An arginine stands on a helix of our target, a bacterial addiction module toxin of the HicA family. Leading up to it is a run of mostly hydrophobic side chains, and nearby lie short strands and an acidic loop. Our binder against this surface is a nanobody.

Here is the target: MASRGLVFIEVRSFRGNHRLYLKETGDCIATFVNPREAFRTAVVVDRAMHWVWKKRRKEKPDGAASTSTGS

And here is the starting nanobody: QVQLVESGGGLVQAGGSLRLSCAASRRTDGFLFMAWFRQAPGKEREFVAKIFLLLDTTTYGDSVKGRFTISRDKGKNTVYLQMDSLKPEDTAVYYCAASSNPKARDRSGDFDYWGQGTQVTVSS

Co-folded model of the target and the binder:
């Protein structure tokens, strides 16, 4: 199962278990016995995290208006 | 503009239970994590529990594992902390926190948004 091309999620397989990890923290966020389910979930979660990350890059951490030079 | 508001704190006897709630004033689809921290007088803020919102995966601090449960209503902006088998050492102000940071772990600096806190006091 290829997790290459994923930005935030790594899939690791060992002895019939397929685990999803957050690359940034090393946290295991799911375990599957079905590799197809693991891969599908990894793609869906990676895409959702990518959307949140893009949105975060445009905002300050506490949700207030940024200190941008243009406003 | 997101506000987090905790509720459900109070005074309870050792061995008892409380359920804390954290309501977000706006959509939580911009968060990856929500968490509970606590701070007792004279101590640093301590991680209690975290939920990864995309898969509802939960993580607990060692001192509360097996006694506390973090959860949320799917489709709602509310996170809960069920606290069972309470001990006097659980006495603290409990804070709800949220983060859109994919690097968020178990440190208070990893979280972007904070509530005002709710007091929990466990008497012996």
């Amino acid at each position: 199962m290829a997790s290459r091309g994923l930005v935030f999620i790594e899939v690791r397989s060992f002895r019939g278990n397929h685990r999803l990890y957050l690359k940034e923290t090393g946290d295991c966020i799911a375990t599957f016995v079905n590799p197809r389910e693991a891969f599908r979930t990894a793609v869906v979660v990676d895409r959702a995290m990518h959307w949140v990350w893009k949105k975060r890059r445009k905002e300050k951490p506490d949700g207030a208006a940024s200190t941008s030079t243009g406003s | 503009q997101v506000q987090l508001v905790e509720s459900g704190g109070g005074l309870v006897q050792a061995g008892g239970s409380l359920r804390l709630s954290c309501a977000a004033s706006r959509r939580t689809d911009g968060f990856l994590f929500m968490a509970w921290f606590r701070q007792a007088p004279g101590k640093e803020r301590e991680f209690v529990a975290k939920i990864f919102l995309l898969l509802d995966t939960t993580t607990y601090g060692d001192s509360v594992k097996g006694r506390f449960t973090i959860s949320r209503d799917k489709g709602k902006n509310t996170v809960y902390l069920q606290m069972d088998s309470l001990k006097p050492e659980d006495t603290a102000v409990y804070y709800c926190a949220a983060s859109s940071n994919p690097k968020a772990r178990d440190r208070s600096g990893d979280f972007d948004y904070w509530g005002q806190g709710t007091q929990v006091t466990v008497s012996s």

Numbering runs sequentially along each chain, without any antibody scheme, and that arginine is the target's R56. Every structure and effect you will meet is computed, and none is measured. Substitutions are always in the binder, and each variant is compared with the parent, the best design up to that point.

We begin with L32W/L54V. In CDR1, L32 rests on the target's M49 and V52, while L54 in CDR2 covers its V45, A48 and M49. Carrying this pair, the nanobody is probably a much weaker binder than the parent. No reliable complex emerges. Tryptophan may be too bulky against the helix, or valine too short to reach it.

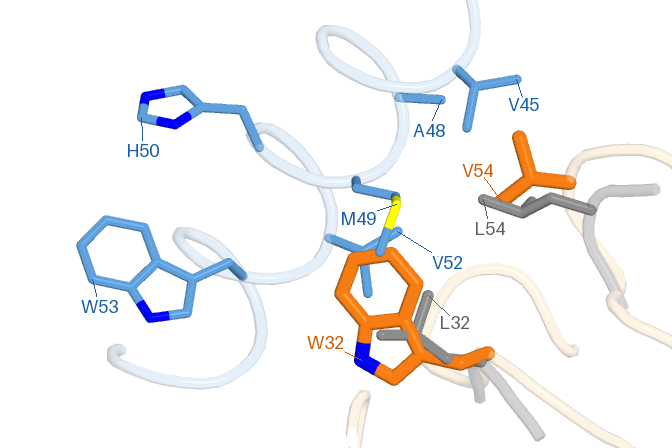
L32W/L54V beside the target's V45, A48, M49, V52 and W53, with old side chains gray, new ones orange and target residues blue. The close-ups each come from a single predicted structure, whose polar contacts are dashed; the text follows the consensus of the predictions, so the two can differ.

Next is T57S/S100Q. T57 lies against the target's I29 and hydrogen-bonds to its backbone; S100, in CDR3, hydrogen-bonds to the target's R56. What follows for predicted binding is enhancement, and this variant becomes the parent. S57 keeps only the packing, and Q100 gives up its hydrogen bond but lies along the target's V52 as well as R56. The longer reach may be what helps.

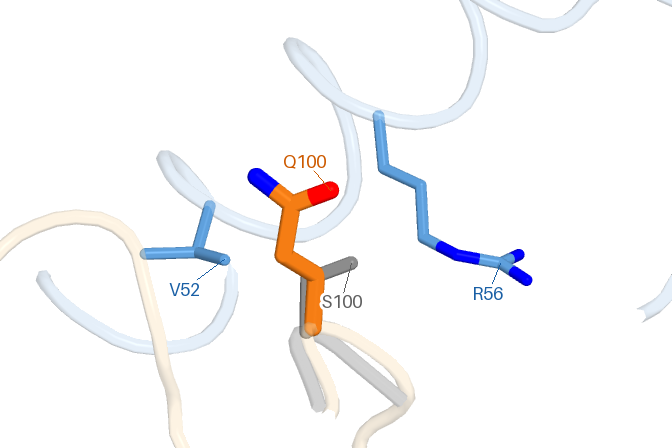
S100Q with the target's V52 and R56.

In CDR3, N101 grazes the target's R56 and P102 sits against its F8 and W53. Swap in N101G/P102I and the model gives a far weaker binder. G101 still only brushes R56, I102 meets the target's F8, E24 and M49, and the nanobody shifts. Adding a glycine while removing a proline plausibly loosens the loop.

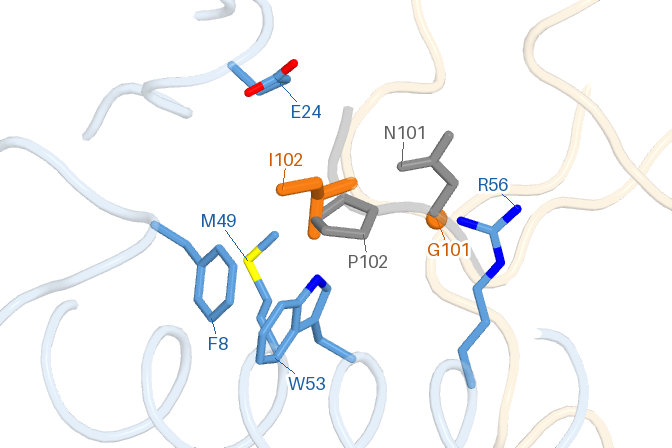
N101G/P102I among the target's F8, E24, M49, W53 and R56.

F33D/L54R replaces the phenylalanine on the target's L22 and the leucine on its V45 and A48. Benchmarked against the parent, it ranks far lower for predicted binding, and no dependable pose is found. Both substitutions bring charge to hydrophobic surface, where shedding water is likely to be costly.

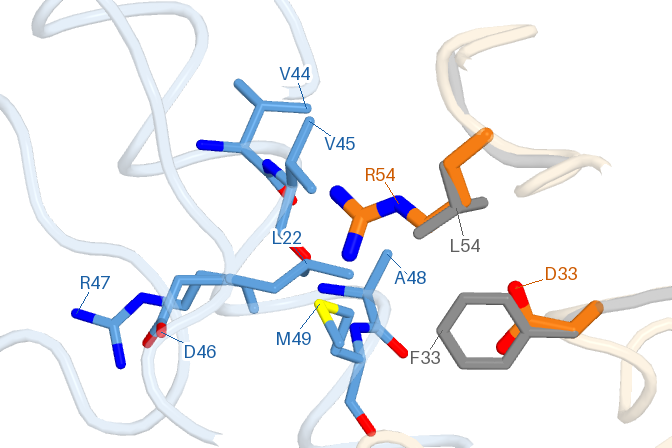
F33D/L54R laid onto the parent's pose, near the target's L22, V45, A48 and M49.

L32F/Q100S alters the leucine on the target's M49 and V52 and the glutamine on its V52 and R56. With these, the nanobody is probably a weaker binder than the parent. F32 reaches the target's W53 too, and S100 hydrogen-bonds to R56 again, but the pose moves and the binder's D112 loses its salt bridge to that arginine. New contacts may not repay a disturbed fit.

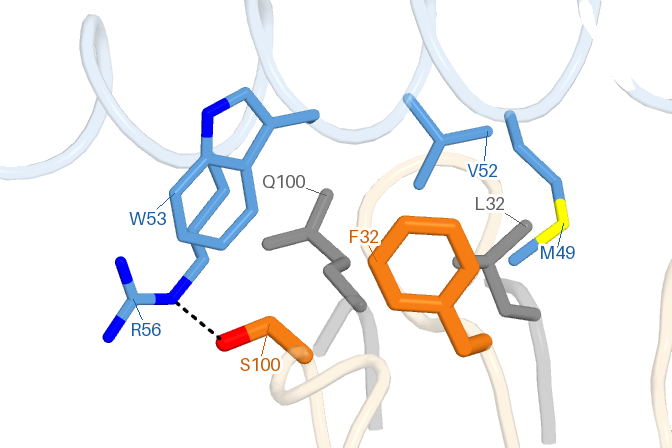
L32F/Q100S against the target's M49, V52, W53 and R56.

Now take L55M/K103Y. L55 touches the target's I29 and V45, and K103 lies against its E24. The computed effect is enhanced binding, so both are carried forward. M55 extends to the target's T41, and Y103 adds its F8 and W53. Elsewhere, the binder's R105 gains a salt bridge to E24, and its T59 a hydrogen bond to the target's D27. Broader hydrophobic cover is a likely reason, and removing the lysine may leave E24 free for the arginine.

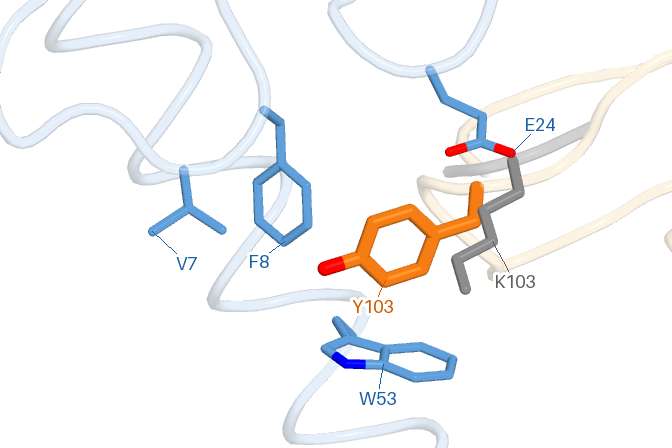
K103Y with the target's V7, F8, E24 and W53.

S57 rests on the target's I29, while G109 has no lasting contact. Swap in S57T/G109E and the nanobody is expected to bind much like the parent, which we keep. T57 recovers the hydrogen bond to the I29 backbone, and E109 engages nothing. That bond seems to be worth little, which hints that the earlier T57S/S100Q gain came from position 100.

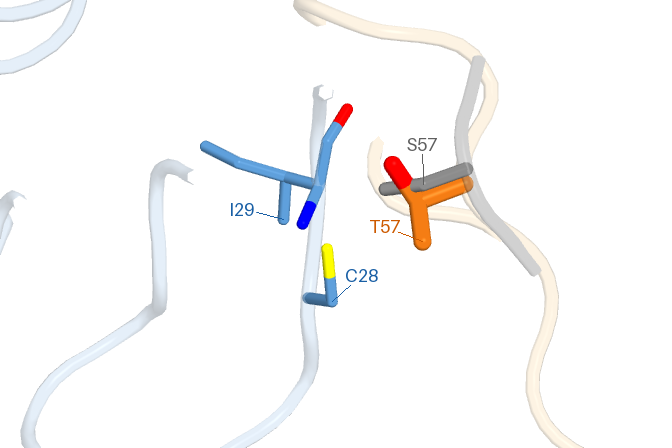
S57T beside the target's C28 and I29.

F52Y/P102Y changes a CDR2 phenylalanine nestled among the target's L22, I29, V45 and M49, along with the proline on its F8 and W53. Against the parent, this variant ranks far lower for predicted binding. The model cannot place it with confidence. Burying a hydroxyl among hydrophobic residues could do that, and so could forcing a large ring into the proline's space.

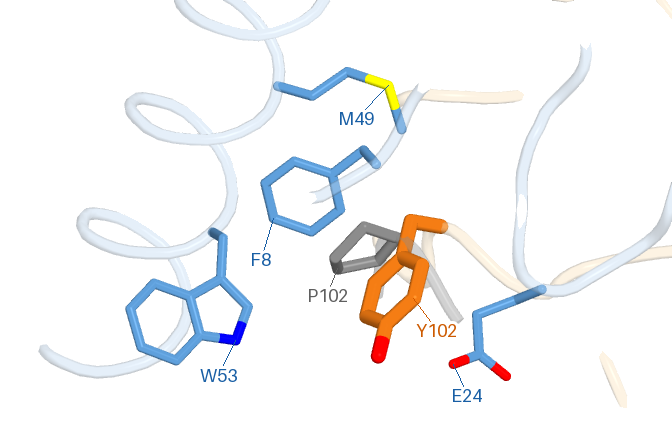
P102Y with the target's F8, E24, M49 and W53.

F52R/Y113V changes the same nestled phenylalanine, plus a CDR3 tyrosine with no steady hold on the target. Carrying these, the nanobody is probably a far weaker binder. Again there is no trustworthy pose. I suspect the charge in that hydrophobic patch, although Y113 could matter to the loop's shape.

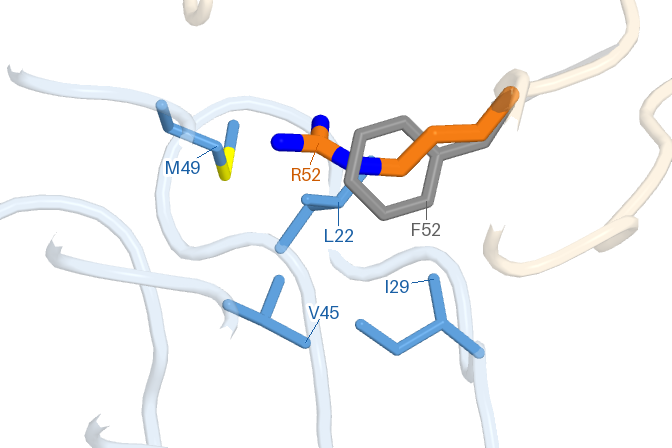
F52R laid onto the parent's pose, among the target's L22, I29, V45 and M49.

Consider L54E/A104H, where L54 covers the target's V45 and A48 and A104 skims its T25. What follows, in the model, is impaired binding. E54 lies on the same hydrophobic residues, probably a poor home for a carboxylate, and H104 only grazes the target's E24 and T25. The binder's T59 also loses its bond to the target's D27, and its D106 drifts near that like charge.

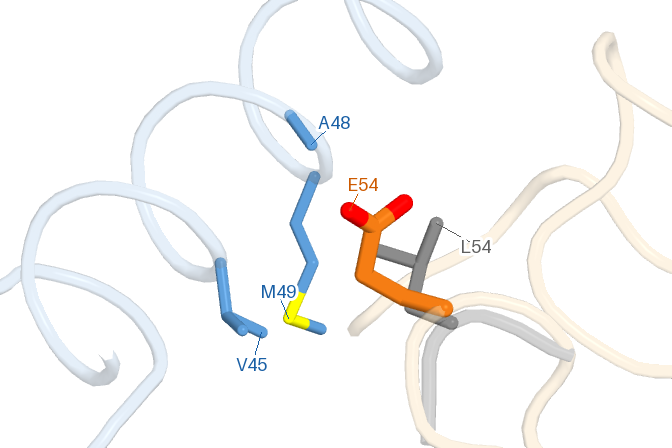
L54E over the target's V45, A48 and M49.

R105 packs against the target's E24 and T25, holding E24 by a salt bridge and a backbone hydrogen bond, while D112 pairs with the target's R56. Swap in R105Y/D112N and predicted binding ends up weaker. Y105 merely lies against the target's T25 and D27, N112 lets go, and the binder's T59 loses its hydrogen bond. The lost charge pairing is the likely cost.

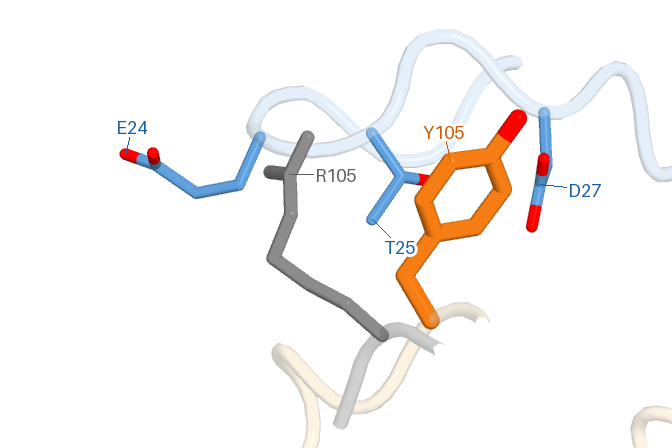
R105Y beside the target's E24, T25 and D27.

L32V/T59N changes the leucine on the target's M49 and V52 and the threonine bonded to its D27. Set beside the parent, it ranks lower for computed binding. N59 keeps the hydrogen bond and adds some packing, but V32 reaches only V52. Valine may simply be too short here.

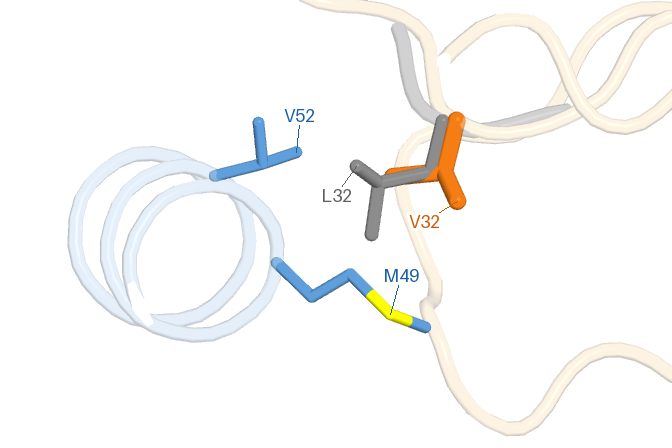
L32V with the target's M49 and V52.

In F31L/Q100D, the old phenylalanine has no stable contact, and the glutamine lies along the target's V52 and R56. With this pair, the nanobody is probably a stronger binder, and it becomes the parent. L31 stays unengaged, while D100 forms salt bridges with the target's R56 and K60. These plausibly outweigh the target's nearby acidic E59 and the binder's L54 lifting off the helix, though F31L may contribute indirectly.

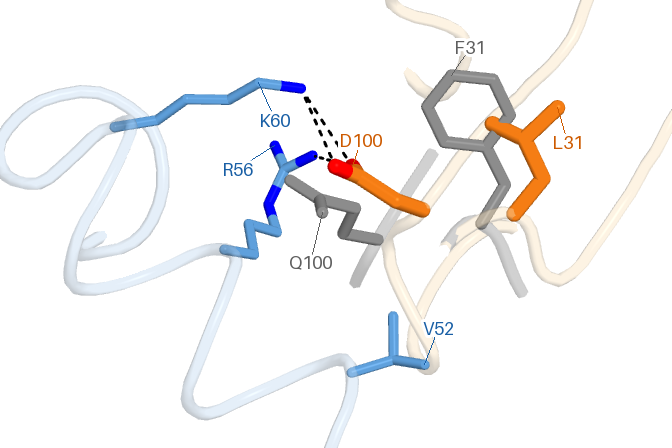
F31L/Q100D, with the target's V52, R56 and K60.

L32F/G109E again replaces the leucine on the target's M49 and V52, along with the glycine that holds nothing. The predicted consequence is severe impairment. F32 adds the target's W53 and the pose shifts, pulling the binder's F52 off V45, its M55 off T41 and its P102 off M49, despite some new packing by its D29 and L54. E109 still engages nothing and appeared earlier in a neutral variant, so the ring is the likelier cause.

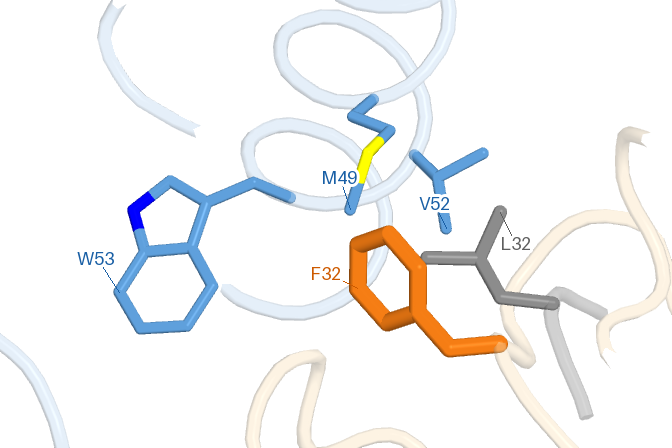
L32F against the target's M49, V52 and W53.

K50, in CDR2, forms a salt bridge with the target's D27, and Y103 touches its F8, E24 and W53. Swap in K50D/Y103F and the model gives a much weaker binder. D50 makes no steady contact, F103 loses E24, and the binder's R105 loses its hydrogen bond to the E24 backbone. Presenting an acid to an acidic loop is probably the larger problem.

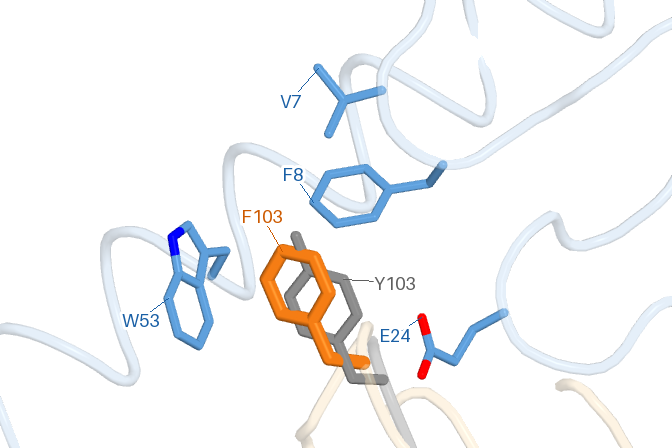
Y103F with the target's V7, F8, E24 and W53.

N101H/P102S changes the asparagine on the target's R56 and the proline on its F8, M49 and W53. Benchmarked against the parent, it ranks lower for predicted binding. H101 stays on R56, while S102 keeps F8 and trades the other packing for a hydrogen bond to the target's E24. The binder's Y103 also leaves F8 and W53, so the proline may help position its neighbor.

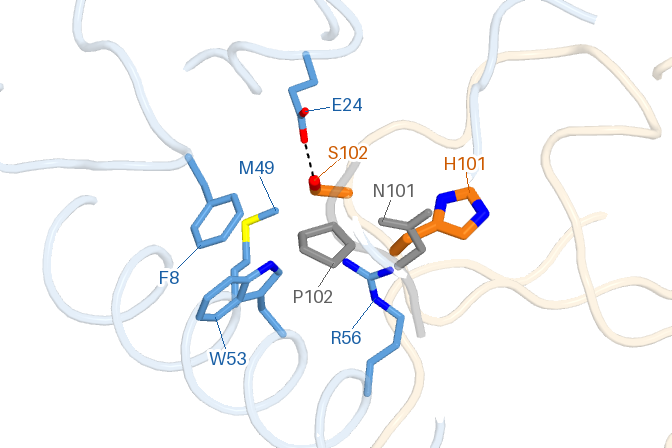
N101H/P102S among the target's F8, E24, M49, W53 and R56.

Y103L/D112H replaces the tyrosine on the target's F8, E24 and W53 and the aspartate paired with its R56 and K60. Carrying these, the nanobody probably binds about as well as the parent, which stays. L103 retains F8 and E24, and H112 hardly reaches K60. The contacts do not explain why such losses cost so little; perhaps the binder's D100 satisfies the basic patch well enough.

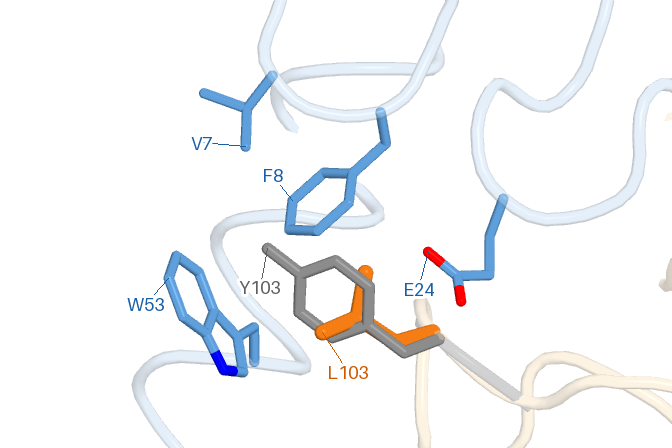
Y103L with the target's V7, F8, E24 and W53.

With G30I/N101W, we change a CDR1 glycine that brushes the target's V52 and the asparagine on its R56. What follows for modelled binding is impairment. I30 meets the target's W51 and K55, and W101 spreads over its W53, R56 and A65. Yet the binder's P102 loses M49, and its R105 packs less against E24. The added bulk may unsettle the loops.

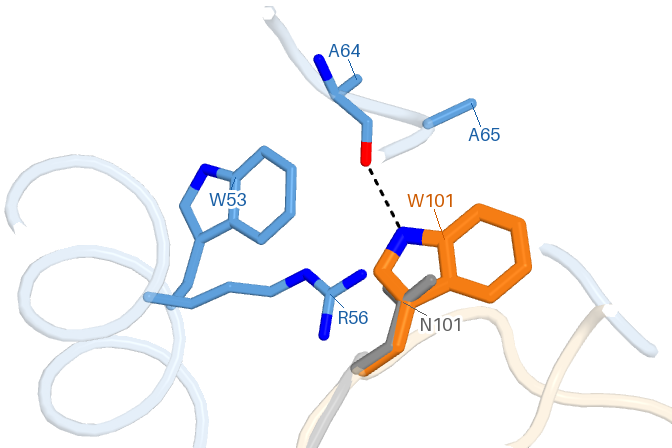
N101W beside the target's W53, R56, A64 and A65.

D100 pairs with the target's R56 and K60, and N101 rests on that same arginine. Swap in D100T/N101R and the nanobody is predicted to bind far more weakly. T100 offers only a hydrogen bond to R56, R101 puts a positive charge beside it, and the binder's R105 loses its salt bridge to the target's E24. Attraction has probably given way to repulsion.

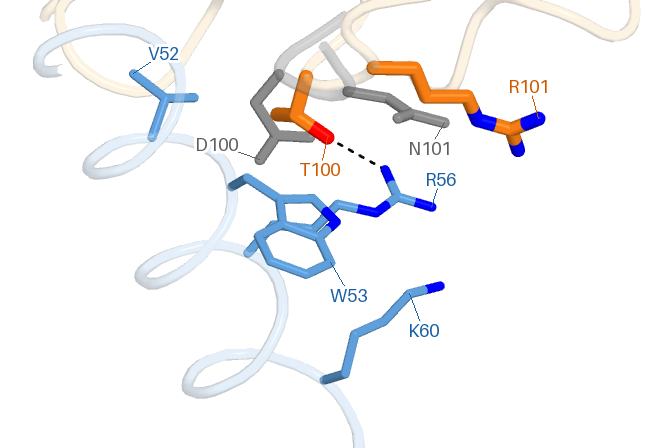
D100T/N101R with the target's V52, W53, R56 and K60.

The best design overall is therefore the F31L/Q100D variant, which differs from the start by F31L/L55M/T57S/S100D/K103Y. Its modelled interface is confident, and its predicted binding is far better than that of the starting nanobody.

Here is its sequence: QVQLVESGGGLVQAGGSLRLSCAASRRTDGLLFMAWFRQAPGKEREFVAKIFLLMDSTTYGDSVKGRFTISRDKGKNTVYLQMDSLKPEDTAVYYCAASDNPYARDRSGDFDYWGQGTQVTVSS

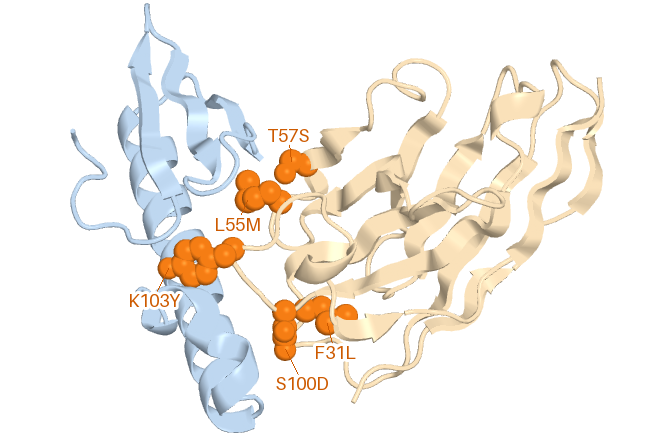
The whole final complex, with the target pale blue, the binder pale orange and the side chains that differ from the start as orange spheres.

So what does this target want? Since substitutions came in pairs, what we assign to single positions is inference. The predictions favor a closely fitted hydrophobic center: the binder's F52 among the target's L22, I29, V45 and M49, flanked by F33 and M55, with a leucine at binder position 32, where larger and smaller side chains both appear in poorer variants. In CDR3 they favor the compact, rigid P102 and a sizable hydrophobic residue, tyrosine or perhaps leucine, at 103, both against the target's F8.

Around that center, they favor complementary charge: the binder's K50 and R105 facing the target's D27 and E24, and its D100 facing the target's R56 and K60. Binder positions 57, 109 and 112 look more forgiving. The predictions argue against polar or charged groups at binder positions 33, 52 and 54, an acid at 50, and replacing the modest asparagine at 101, above all with a positive charge. They also argue against bulk that gains a contact while moving the rest of the interface.